The target is ClpS from Helicobacter, an adapter protein of the ATP-dependent Clp protease.

Target sequence: MAMALTSSQEMTLTKISEPIMASVIILNDDYTPMDFVINILMSVFEKNQDQATQIMLEVHHKGSGVCGIYPYDIAELKLQIAREKTKTAQLPLQLELQIL

The starting binder is a 122-residue nanobody: EVQLVESGGGLVQPGGSLRLSCAASGFDISESFLSWVRQAPGKGLEWVADIFGKRPVTYYVDSVKGRFTISRDNAKKSLYLQMNSLRAEDTAVYYCAREPDPYPWSRRNFHRGQGTLVTVSS

Modelled complex:
Amino acid sequence: MAMALTSSQEMTLTKISEPIMASVIILNDDYTPMDFVINILMSVFEKNQDQATQIMLEVHHKGSGVCGIYPYDIAELKLQIAREKTKTAQLPLQLELQIL
Amino acid sequence: EVQLVESGGGLVQPGGSLRLSCAASGFDISESFLSWVRQAPGKGLEWVADIFGKRPVTYYVDSVKGRFTISRDNAKKSLYLQMNSLRAEDTAVYYCAREPDPYPWSRRNFHRGQGTLVTVSS
Repeated sequence: MAMALTSSQEMTLTKISEPIMASVIILNDDYTPMDFVINILMSVFEKNQDQATQIMLEVHHKGSGVCGIYPYDIAELKLQIAREKTKTAQLPLQLELQIL
Repeated sequence: EVQLVESGGGLVQPGGSLRLSCAASGFDISESFLSWVRQAPGKGLEWVADIFGKRPVTYYVDSVKGRFTISRDNAKKSLYLQMNSLRAEDTAVYYCAREPDPYPWSRRNFHRGQGTLVTVSS
């Protein structure tokens, strides 16, 4: 009987253990080609071409945009993959994490 | 040779509407990255609306979203900007613009016409 009440209390407390979520942010620059940005958004952040183009245009106008929102470990991995692709292409594209 | 010719500007009262046209030649507009760009008196250039690709995809700055509609007619080789609910701050010279391909995020080397003046005043 006390175990059942403890389980109910523990289920309430387990809400605290929900994964930390993060946004991956992409920043505008004057040098990275628009096609490269679309490719990164599609291949790393799993956007379709219309979604990727919309995000690219937002970054072009506003200076930054959200590539996606993921659990922290997944966001960090996707950020690392995007940075590696950018480094291989010798482009100055900058990406950041924003913990939610 | 790329040629863009804007028309349809004029004097309109606040709350009114105007439709701008851009006659395009020398390139295939159906797959081009096209924009409307405005320059208010004493201000720099502002890209207000974009259209890109075959579907197409469109984008608007927040200040015109819901009031302006960019569109194109591929058969007439024309780009349009429908401007509704006009405000005094929309007063500007409006340019039709084309981004060359492939293009960096830089906005320095776009093609544009001579512009058409829109004045929103009581």

The site on ClpS comprises a loop, N28 to P33, and helical residues from M34 to I38 and Q49 to K62. Numbering runs sequentially along each chain and follows no antibody scheme. Every structure and binding outcome here comes from computation, with no experimental measurement behind it.

Is the target predicted to be bound less tightly after P102E/P104I/W105G in CDR3?

No, far more tightly, and all three replacements are kept. Originally, binder W105 lies against target V37, M56, V59 and H60. Now I104 takes that place and forms backbone hydrogen bonds with target D30 and T32, while E102 adds one with target M34. Removing two prolines may let CDR3 pair better with the target's backbone, though no single replacement can be credited.

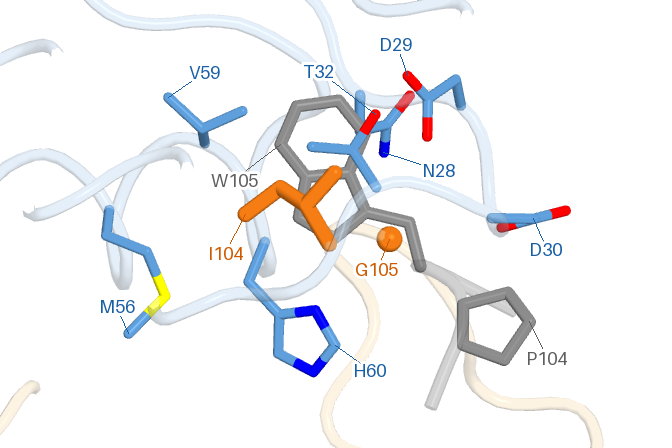
W105G and P104I near target N28, T32, M56 and H60, with the old binder laid onto the new pose, old side chains gray, new ones orange and target residues blue. In every panel, a dashed line is a polar contact in that particular model; only those that persist from model to model count as bonds in the text.

Would G53R/Y103R make the modelled binding worse or better?

Better, and both are carried forward. In CDR2, R53 forms a salt bridge with target D35, where glycine had no lasting contact. In CDR3, R103 touches less of the target loop than tyrosine did but hydrogen-bonds to the backbone of target Y31. Added positive charge plausibly suits this acidic region.

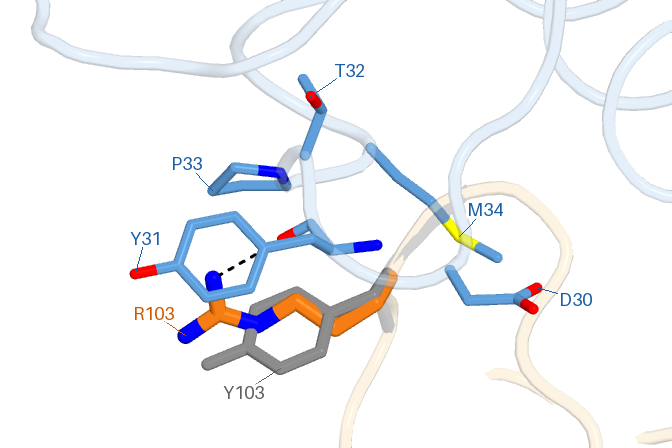
Y103R beside target D30 to M34.

Is R55T/R108G a neutral change for predicted binding?

Yes, roughly neutral, so the best design so far stands. In CDR2, T55 trades a salt bridge with target D50 for a hydrogen bond. In CDR3, G108 gives up arginine's hydrogen bond to the backbone of target D30. Neither arginine appears essential.

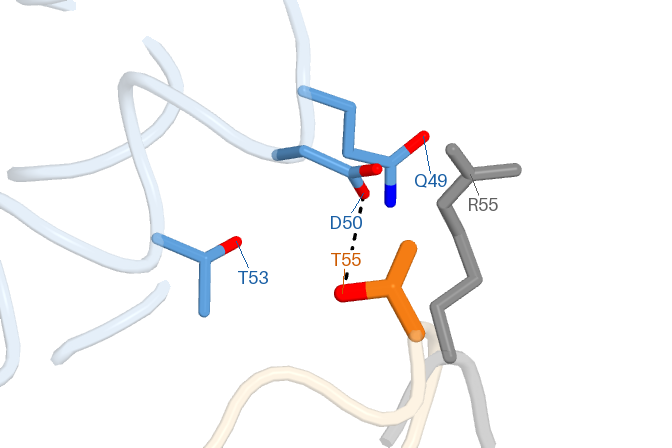
R55T near target Q49, D50 and T53.

Would E102D/I104L tighten or loosen the computed grip on the target?

Loosen it, and the variant is dropped. Binder D102 keeps the backbone bond to target M34 but no longer rests against that residue. Binder L104 reaches the same hydrophobic pocket as isoleucine, yet loses packing against target H60 and the backbone bond to target D30. Side-chain length and branching seem to matter even when the chemistry is conserved.

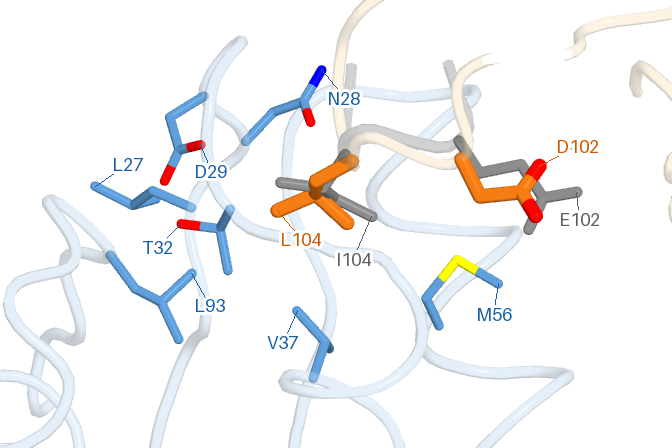
I104L and E102D with target N28, T32, V37 and M56.

Does G105H/S106T outperform the best design so far in predicted binding?

No, it underperforms and is set aside. Binder H105 gains contacts with target D29 and D30, but T106 loses serine's hold on target D30. Neighbouring I104 also loses its backbone bond to target D30 and its packing against target H60, suggesting that the extra bulk shifts CDR3.

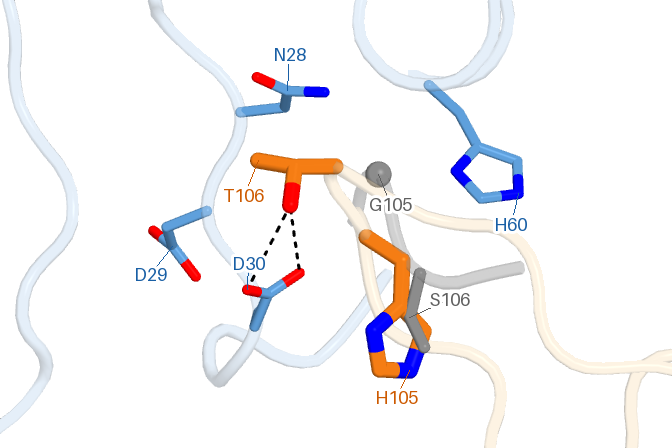
G105H and S106T near target N28, D29, D30 and H60.

Should we expect the target to be held less tightly after F52L/R108D?

Yes, less tightly, so neither is kept. In CDR2, F52 covers target I38, T53, M56 and L57, whereas leucine reaches only T53 and L57. Binder D108 loses the bond to target D30. Since that bond also disappears in the neutral variant containing R108G, the missing ring is the likelier cause, although a new negative charge near the acidic target loop could contribute.

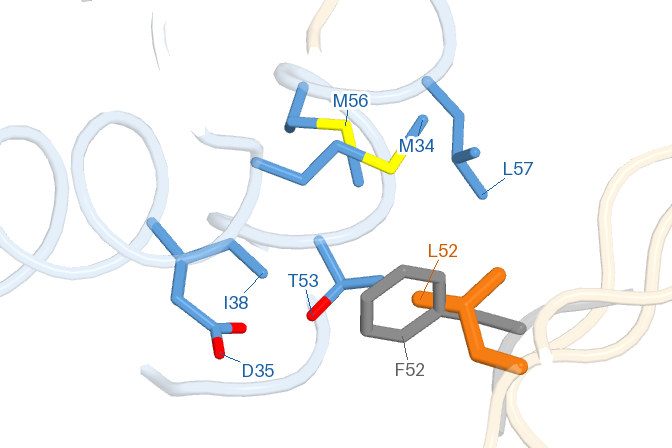
F52L among target I38, T53, M56 and L57.

Hypothetically, would F33Q/V57H make this a worse binder or a better one?

Far worse, by prediction, and it is discarded. In CDR1, F33 lies against target M34, L57 and H60, while glutamine only grazes M34 and H60. In CDR2, H57 gains a hydrogen bond to target D50 but loses valine's contact with target Q54. Both replacements make a nonpolar contact residue polar, which may explain the loss.

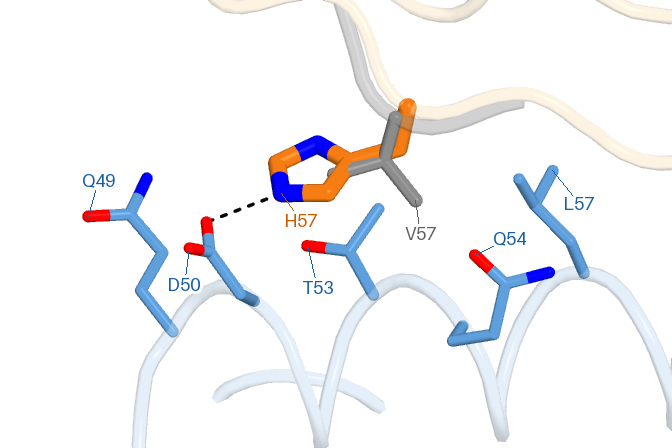
V57H beside target D50, T53 and Q54.

As far as modelled binding goes, is R103K/S106T neutral?

Yes, about neutral, and it is not adopted. Binder K103 still lies along target Y31 and P33, without arginine's hydrogen bond. This time T106 hydrogen-bonds to target D30. Threonine can evidently fit here, which points toward histidine as the trouble in G105H/S106T.

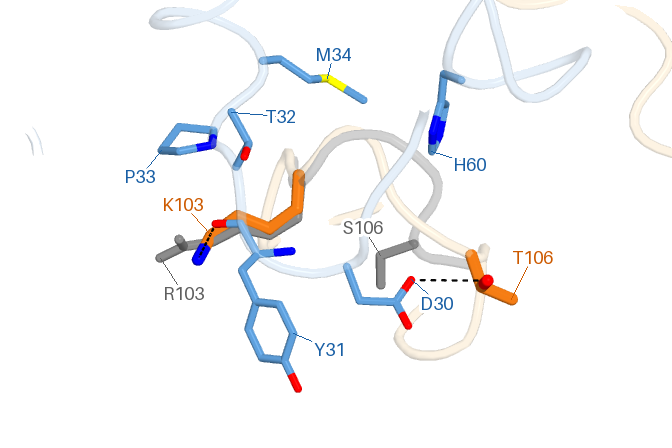
R103K and S106T with target D30, Y31, T32 and P33.

Would R55K/S106N tighten or loosen the predicted hold on ClpS?

Neither, likely, and the best design so far is unchanged. Binder K55 preserves the salt bridge with target D50, and N106 meets target D30 much as serine does. The hydrogen bond from binder position 106 uses its backbone, which may explain the tolerance.

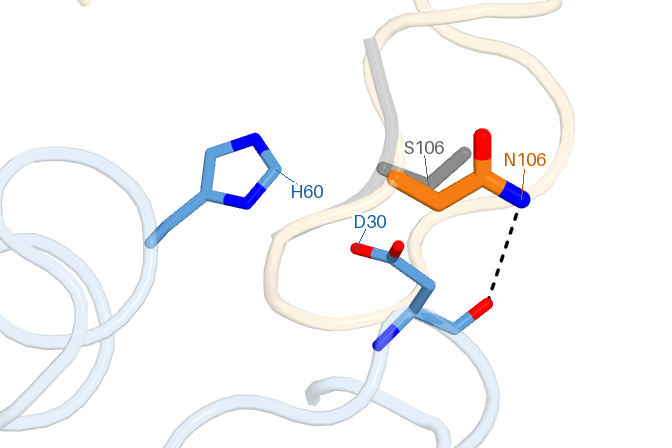
S106N near target D30 and H60.

Will the modelled target be bound less tightly after F52W/P100L?

No, more tightly, and both replacements stay. Binder W52 retains contact with target I38, T53 and M56, and exchanges target L57 for M34. In CDR3, position 100 has no persistent target contact as either residue. The larger ring may fill the hydrophobic patch better, but removing the proline could also help by reshaping the loop.

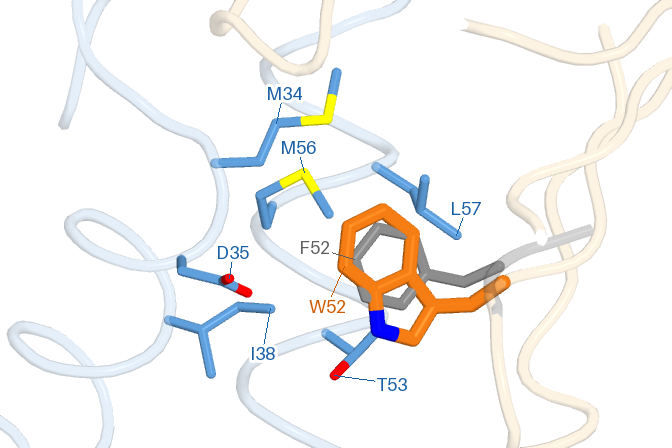
F52W among target M34, I38, T53 and M56.

Would I29L/R55T be expected to worsen binding or improve it?

Neither, and the pair is left behind. Binder position 29, in CDR1, makes no regular contact before or after. T55 loses both the salt bridge with target D50 and the contact with target Q49, again suggesting that binder R55 contributes little.

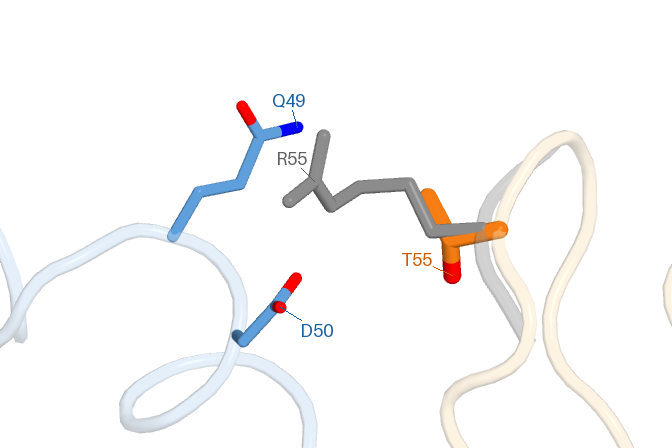
R55T beside target Q49 and D50.

Is R55T/I104L/G105W neutral for computed binding?

No, it is detrimental and is not kept. Binder T55 again loses touch with the target. L104 loses backbone bonds to target D29 and D30, while W105 settles against target N28, D29 and H60, and neighbouring S106 loses its bond to target D30. Because R55T appears in neutral variants, the CDR3 replacements are the likelier cause.

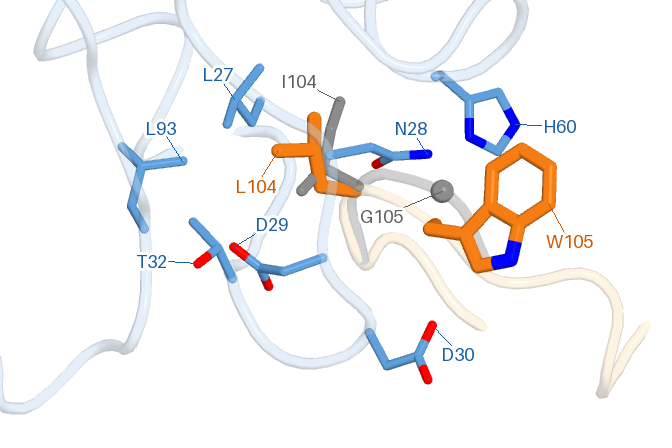
I104L and G105W with target N28, D29, D30 and H60.

Would T58Y/Y59T, in CDR2, strengthen or weaken the predicted grip?

Weaken it, so the earlier residues remain. Binder Y58 loses threonine's backbone hydrogen bond to target Q54. Binder Y59 spans target L57, E58, H61 and K62, of which threonine reaches only L57. A short side chain probably covers too little of this helix.

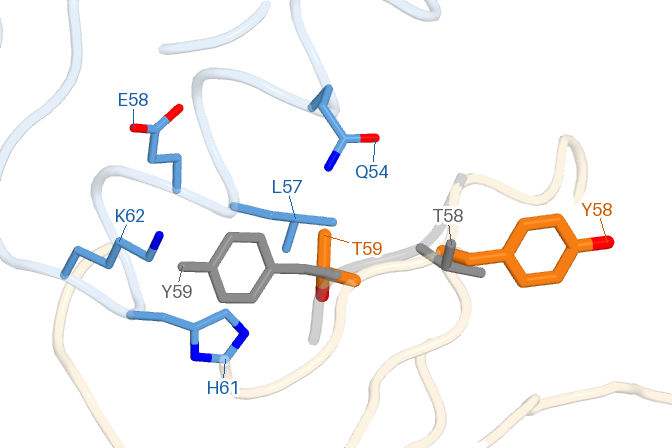
Y59T and T58Y along target Q54, L57, E58, H61 and K62.

Is it fair to say that R53K/I104Y outperforms the best design so far?

No, it is predicted to bind less well and is dropped. Binder K53 only brushes target D35, losing the salt bridge. Y104 reaches further, to target L27 and L93, but gives up backbone bonds to target D29 and D30. The ring may displace the CDR3 backbone, though either replacement could account for the result.

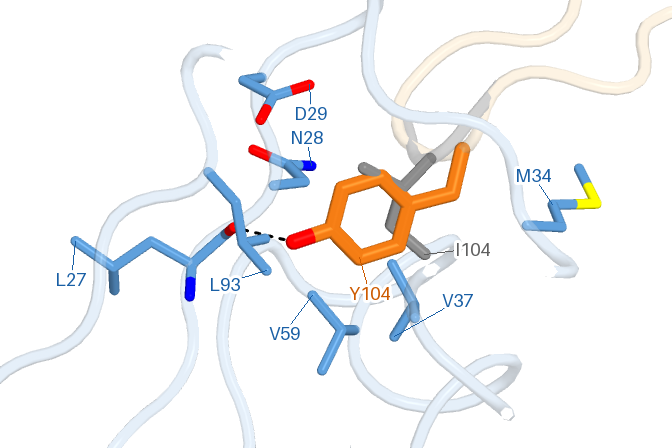
I104Y among target L27, N28, V37, V59 and L93.

Does D50Y/Y59E, in CDR2, leave predicted binding where it is?

Yes, about level, and it is not carried forward. Binder Y50 hydrogen-bonds to target H60, where aspartate bonded to target H61. Binder E59 still lies along target L57, E58 and H61, adding a hydrogen bond to H61 and a salt bridge with target K62. Glutamate seems long enough to stand in for tyrosine, while any gain may be offset as binder F33 and R107 lose contact with target H60.

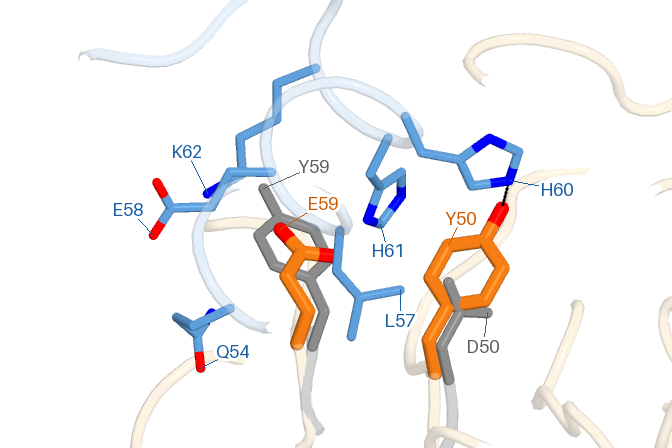
Y59E and D50Y near target L57, E58, H60, H61 and K62.

Would R53L/R103G make the nanobody worse or better at binding, as modelled?

Worse, and both arginines are retained. Binder L53 cannot form the salt bridge with target D35. G103 only skims the target loop, losing the hydrogen bond to target Y31, and adjacent I104 loses backbone bonds to target D29 and D30. Lost charge and a more flexible CDR3 are both plausible causes.

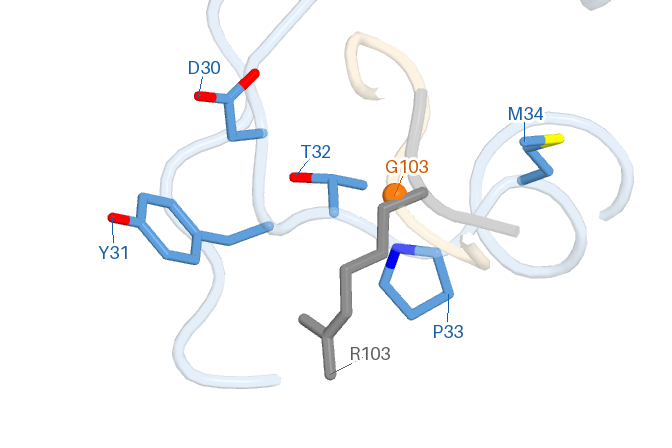
R103G beside target D30, Y31, T32, P33 and M34.

Which design comes out best overall?

It carries F52W/G53R/P100L/P102E/Y103R/P104I/W105G. It is predicted to bind far better than the starting nanobody, and its interface is modelled with confidence.

Final sequence: EVQLVESGGGLVQPGGSLRLSCAASGFDISESFLSWVRQAPGKGLEWVADIWRKRPVTYYVDSVKGRFTISRDNAKKSLYLQMNSLRAEDTAVYYCARELDERIGSRRNFHRGQGTLVTVSS

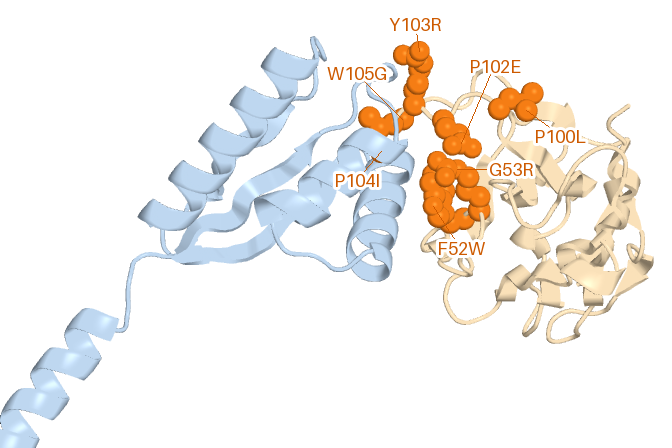
The whole final complex, with the target pale blue, the binder pale orange and side chains that differ from the start as orange spheres.

What does this target want from a binder?

The predictions favor a CDR3 whose backbone pairs with the target from D29 to M34, with isoleucine at binder position 104 in the pocket lined by target V37, M56 and V59. Beside it they favor glycine at 105 and a long basic side chain at 103. Elsewhere on the binder, they favor aromatic rings at 33 and 52 against the hydrophobic surface around target M34, arginine at 53 facing target D35, and a side chain at 59 long enough to reach target H61. Binder positions 29, 55, 106 and 108 appear more tolerant.

The predictions disfavor variants with leucine or tyrosine at binder position 104, bulk at 105, glycine at 103, smaller side chains at 52 or 59, polar ones at 33 and 57, or no arginine at 53. Every variant combines replacements, so each of these single-position preferences remains an inference.